Refining a minibinder against a DUF5753 protein

The target was a DUF5753 domain-containing protein from Pseudonocardiaceae. Its binding site combined a β-strand available for backbone pairing, patches of hydrophobic side chains and several arginines.

The target sequence: MAVPGLLQITEYARAASVAAGLPTNELETRVMVRASRREVLTRRSPLRFHALIGEYALRDQIGTSEVMADQLAHLRDMASRENVTIQVVPSLVGWHPGLVGPFILYEFPDSPATVHFEHYSSGAFVVDVVDVQEYRQAIDAIGKLALSPEASAELISRIAEEKESER

The starting binder, 79 residues long: MTKITEQDRKDFIDAAATEVESIFGPSNTEEIEKAIEYVKEFVEEAEEKDNPEGAIRTKNGTILRFSSENGELSLFILN

Every structure and outcome here was computed, so the rankings are predictions of binding and nothing was measured.

In the starting model, the binder's first helix lay against the target's Leu6, Arg34, Arg37 and Arg43, while its third strand paired with the target's backbone from Arg48 to Gly54. Each new design made replacements in the running best binder and was compared with it.

We began with A55V, in the first strand, and the ranking held about level. Alanine had only grazed the target's Phe103, Ile104 and Leu105. Valine rested against Leu105 and shared a backbone hydrogen bond with it, but the binder's Ser74 lost its hydrogen bond to the target's Arg48. Gain and loss may have cancelled, and the starting design remained the running best.

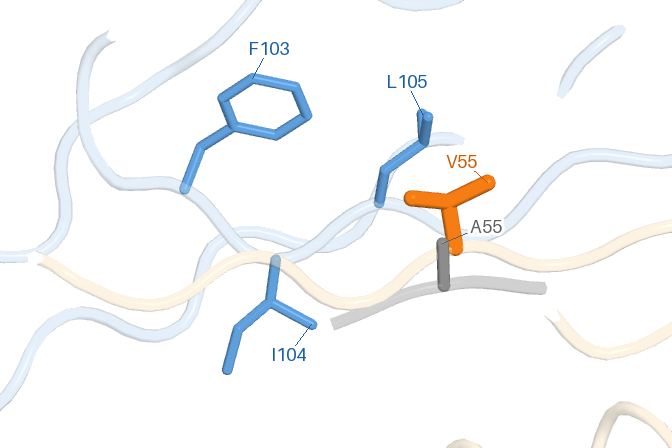
A55V beside the target's Phe103, Ile104 and Leu105, with the old side chain gray, the new one orange and target residues blue. Throughout, dashed lines are the polar contacts of just the one model drawn; the text follows the consensus of the predictions, so the two can differ.

A15V/G61K ranked lower. Ala15, in the binder's first helix, had sat against the target's Leu6, and Gly61, in its second strand, had skimmed the target's Pro97 and Gly98. The new design could not be placed reliably. Either larger side chain might have crowded the interface, and neither was kept.

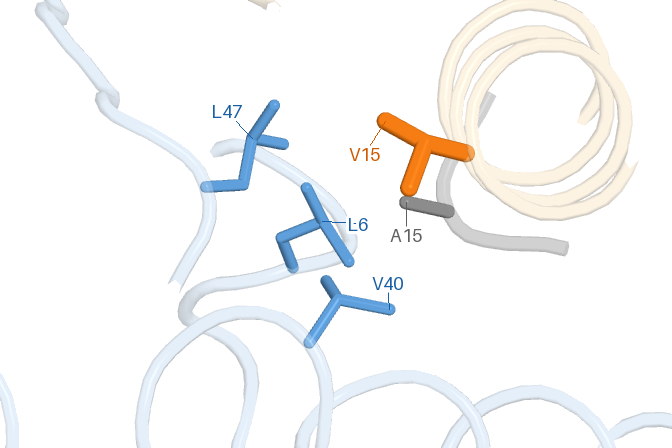
A15V with the target's Leu6, Val40 and Leu47.

With A55L/T58A, both in the first strand, the design ranked higher and became the running best. The binder shifted, leaving Leu55 in light contact with the target's Glu107, Tyr135 and Ile139, and its Asp8 gained a salt bridge to the target's Arg43. Position 58 had no lasting contact before or after. The benefit may have come from the new seating, though we cannot assign it to either replacement.

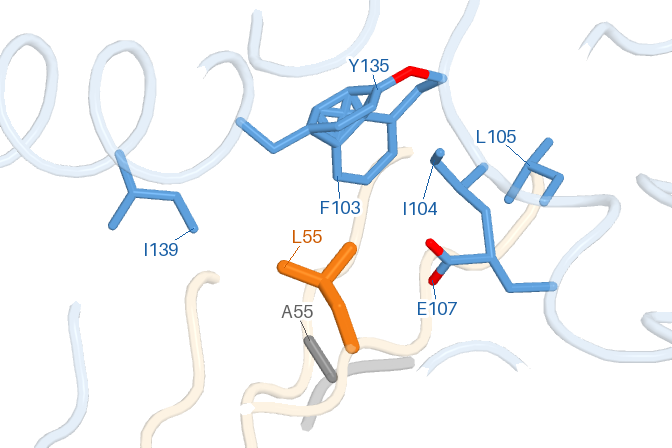
A55L among the target's Phe103, Leu105, Glu107, Tyr135 and Ile139.

I56K/A58T, which included a return to threonine, ranked far lower and was dropped. Neither first-strand position had been in steady contact with the target, and no dependable complex emerged, so contacts do not explain the fall. One possibility is that a charge in place of isoleucine disturbed the binder's own core.

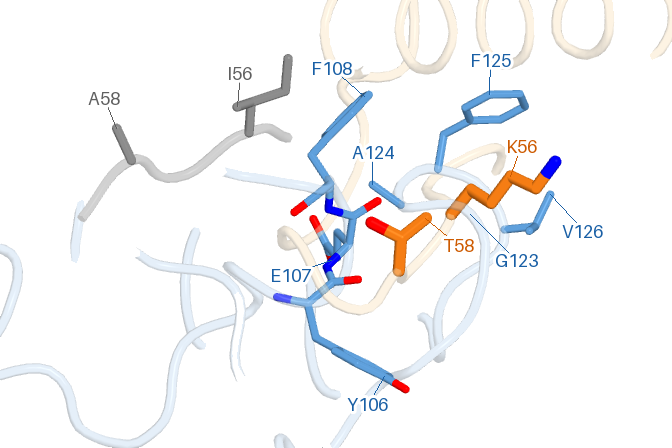
I56K/A58T laid onto the earlier design's pose, near the target's Tyr106, Glu107, Phe108 and Phe125.

E21R/Y38H also ranked far below the running best. In the binder's first helix, Glu21 had brushed the target's Arg34, and in its second helix, Tyr38 had leaned on the target's Phe108. Placement was now uncertain. An arginine facing arginines could be repelled, and histidine offers less hydrophobic surface than tyrosine, so either might have contributed. Both were discarded.

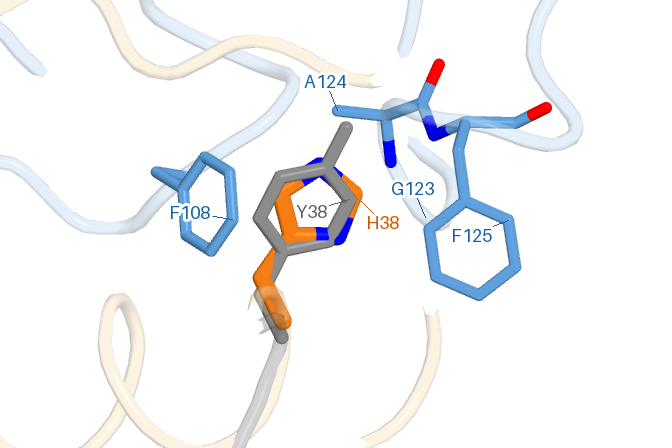
Y38H laid onto the earlier design's pose, with the target's Phe108, Gly123, Ala124 and Phe125.

L55I left the ranking essentially unchanged. Where leucine had made glancing contacts, isoleucine settled against the target's Leu105 and Arg136 and formed a backbone hydrogen bond with its Tyr106. Other contacts appeared too, including a salt bridge from the binder's Lys49 to the target's Asp110. These additions brought no clear predicted advantage, and Leu55 stayed.

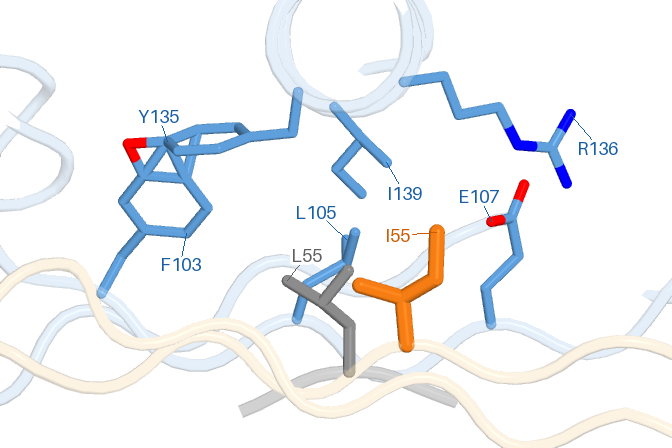
L55I with the target's Leu105, Glu107, Tyr135, Arg136 and Ile139.

Next came R57V, which ranked higher and was carried forward. This first-strand arginine had lain against the target's Phe103. Valine kept that contact and, as the binder shifted, added a backbone hydrogen bond to Phe103 and contact with the target's Tyr135. A short, β-branched side chain suits a strand, and it plausibly let the backbones approach while presenting a nonpolar surface to the aromatic rings.

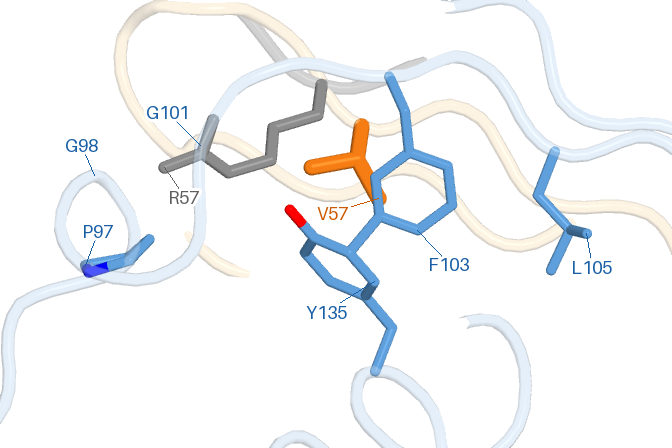
R57V near the target's Gly101, Phe103, Leu105 and Tyr135.

S22N/Y38F ranked higher, giving a new running best. Ser22, in the binder's first helix, had scarcely reached the target's Arg30 and Arg34, whereas the longer asparagine lay against Arg34 and hydrogen-bonded to it. At binder position 38, phenylalanine kept contact with the target's Tyr106 but gave up tyrosine's packing against Leu105 and hydrogen bond to that residue's backbone. Elsewhere, the binder's Thr18 lost touch with the target's Arg34, and the binder's Arg65 was no longer close to the like charge of the target's Arg136. The new hydrogen bond and reduced repulsion may have outweighed the losses, but neither replacement was tested alone.

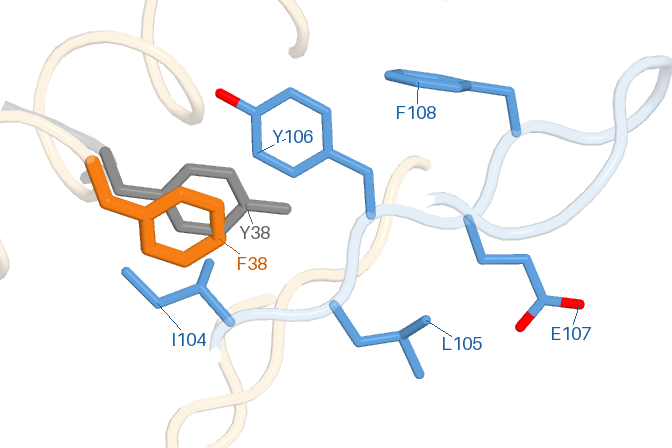
Y38F beside the target's Leu105, Tyr106, Glu107 and Phe108.

The design carrying E19Q/E45K ranked far lower and was set aside. Glu19, in the binder's first helix, had nestled against the target's Pro4, Gly5 and Leu6, hydrogen-bonding to the backbone of the latter two. Glutamine retained only packing with Leu6. In the second helix, position 45 touched the target's Phe108 with either side chain. A carboxylate is a strong acceptor for backbone NH groups, which makes position 19 the likelier cause, although the charge reversal at 45 cannot be excluded.

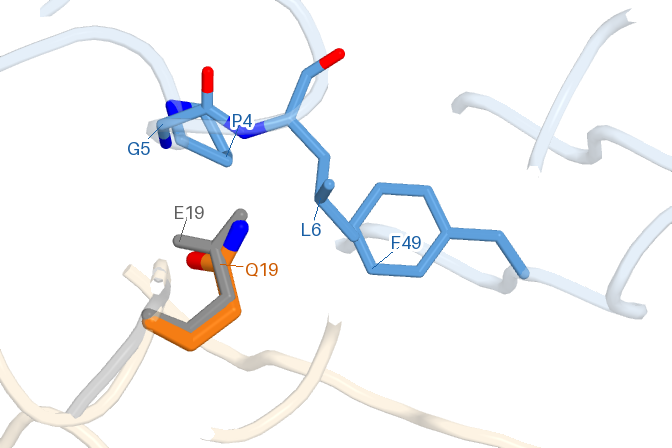
E19Q with the target's Pro4, Gly5, Leu6 and Phe49.

E21L, on its own, sent the ranking far lower. In the running best, the binder's Glu21 formed a salt bridge with the target's Arg37. Leucine merely grazed the target's Arg30 and Arg37, with no charge to offer them. This suggested that charge pairing mattered here, and glutamate was retained.

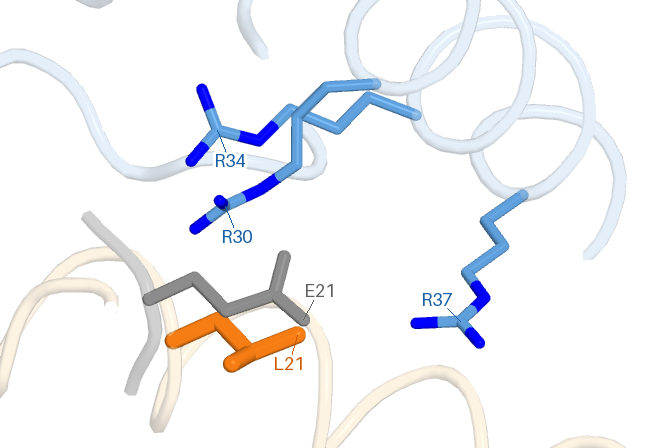
E21L facing the target's Arg30, Arg34 and Arg37.

G61A/L73Y ranked far lower as well. The binder's Gly61 had lightly touched the target's Trp95, and Leu73, in the third strand, had just reached the target's Leu47 and Arg48. No trustworthy arrangement was found afterward. Added bulk or the loss of glycine's backbone freedom might have been responsible, and neither replacement went forward.

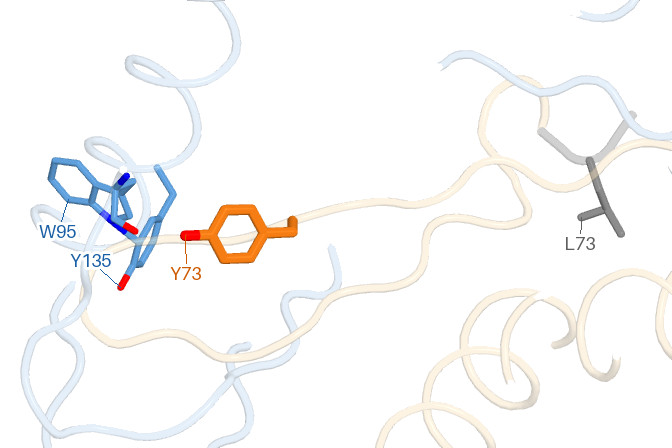
L73Y laid onto the earlier design's pose, with the target's Trp95 and Tyr135.

For F24I/E53I the ranking was lower, so the running best stood. Position 24, in the first helix, made no persistent target contact in either form. In the first strand, replacing Glu53 removed a negative charge near the target's Glu107, leaving an isoleucine in faint contact with that residue and neighboring Phe108. That might have been expected to help, so the contacts leave this result unexplained.

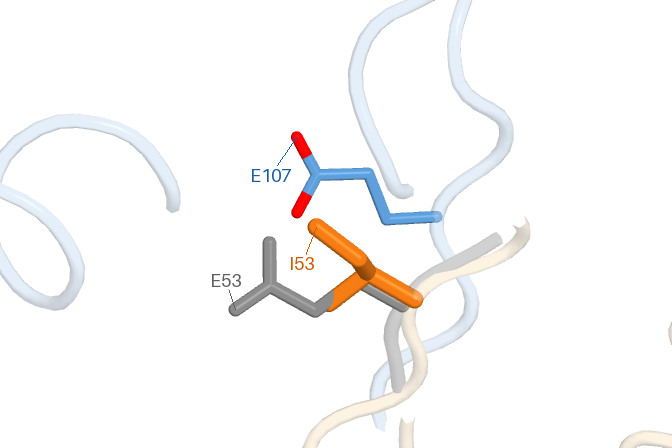
E53I beside the target's Glu107.

E21Q/K49Y ranked far lower and was not kept. The binder's Glu21 had been paired with the target's Arg37, while Lys49, in a binder loop, had no regular partner. The new complex was too uncertain to read. Neutralizing position 21 probably cost something, but the tyrosine may have done so too.

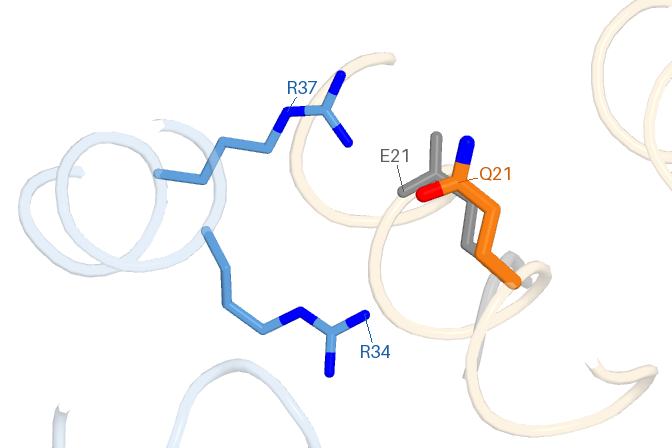
E21Q with the target's Arg34 and Arg37.

The same glutamine appeared in E21Q/K59L, which ranked lower. The salt bridge to the target's Arg37 became a hydrogen bond. Meanwhile, leucine at binder loop position 59 extended lysine's contact with the target's Gly101 to Val100 and Pro102, and the binder's Thr18 regained the target's Arg34. The extra packing apparently did not make up for the missing charge, and both replacements were dropped.

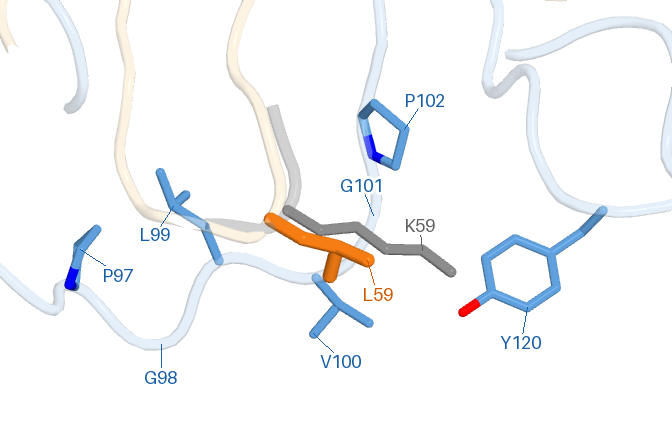
K59L near the target's Val100, Gly101, Pro102 and Tyr120.

I77V/N79S, in the third strand, ranked higher and became the running best. Valine kept isoleucine's contacts with the target's Pro4 and Phe49 and its backbone hydrogen bonds with His50 and Leu52, losing contact with Ala51. Serine preserved asparagine's hydrogen bonds to the backbone of the target's Ala2, Leu52 and Gly54. The binder's Thr18 also came back against the target's Arg34. Smaller side chains may have eased the fit, but the contacts changed little and single out neither replacement.

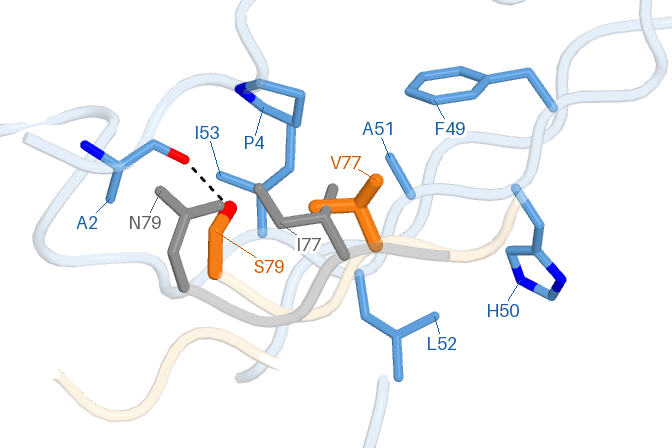
I77V/N79S alongside the target's Ala2, Pro4, Phe49, His50, Ala51 and Leu52.

E53Y/I63L ranked far lower and was discarded. By this point the binder's Glu53 formed a salt bridge with the target's Arg136. Tyrosine exchanged it for packing and a backbone hydrogen bond with the target's Glu107. Position 63, in the second strand, still met the target's Ile139, but the binder's Phe76 no longer did. Either loss could have contributed to the fall.

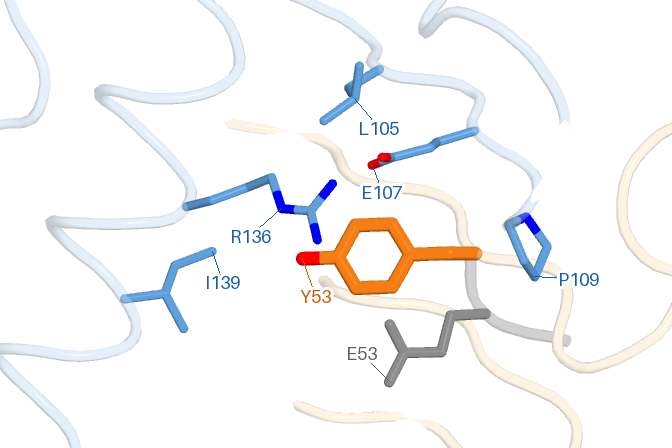
E53Y among the target's Leu105, Glu107, Pro109, Arg136 and Ile139.

The best design overall carried S22N/Y38F/A55L/R57V/T58A/I77V/N79S. It ranked far higher than the start, and its interface was predicted with confidence.

Its sequence: MTKITEQDRKDFIDAAATEVENIFGPSNTEEIEKAIEFVKEFVEEAEEKDNPEGLIVAKNGTILRFSSENGELSLFVLS

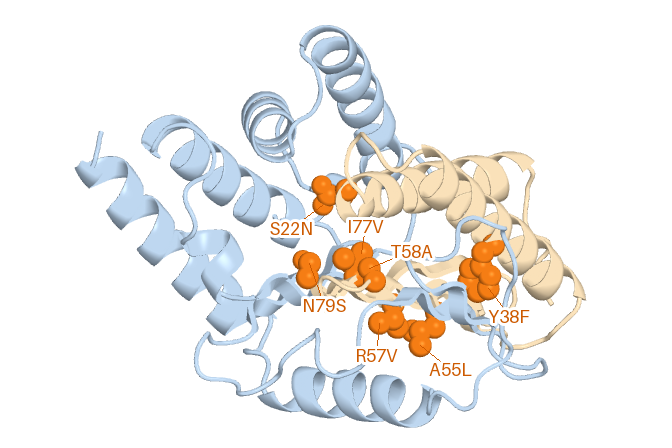
The whole final complex, with the target pale blue, the binder pale orange and side chains that differ from the start as orange spheres.

So what did this target want from a binder? The predictions favored a first helix with polar groups matched to the site: Asp11 and Glu21 paired with the target's Arg43 and Arg37, Glu19 bonded to the backbone of the target's Gly5 and Leu6, and Asn22 bonded to the target's Val3, Gln8 and Arg34. The evidence was clearest for Glu21, since every design that replaced it ranked lower.

They also favored a third strand paired with the target's backbone, with hydrophobic side chains at binder positions 75 to 78 covering the target's Phe49, Leu52 and nearby residues, and a small polar residue at 79. A compact valine at binder position 57 suited the aromatic patch around the target's Tyr135, while the binder's Phe38, Glu53 and Ile63 met the target's Tyr106, Arg136 and Ile139, respectively.

The predictions argued against removing the acid at binder position 21 and, less certainly because the replacements came in pairs, against removing those at 19 and 53, enlarging Ala15 or Gly61, or putting a charge at 56. Extra contacts alone did not ensure a higher ranking, particularly when a well-placed charge was lost along the way.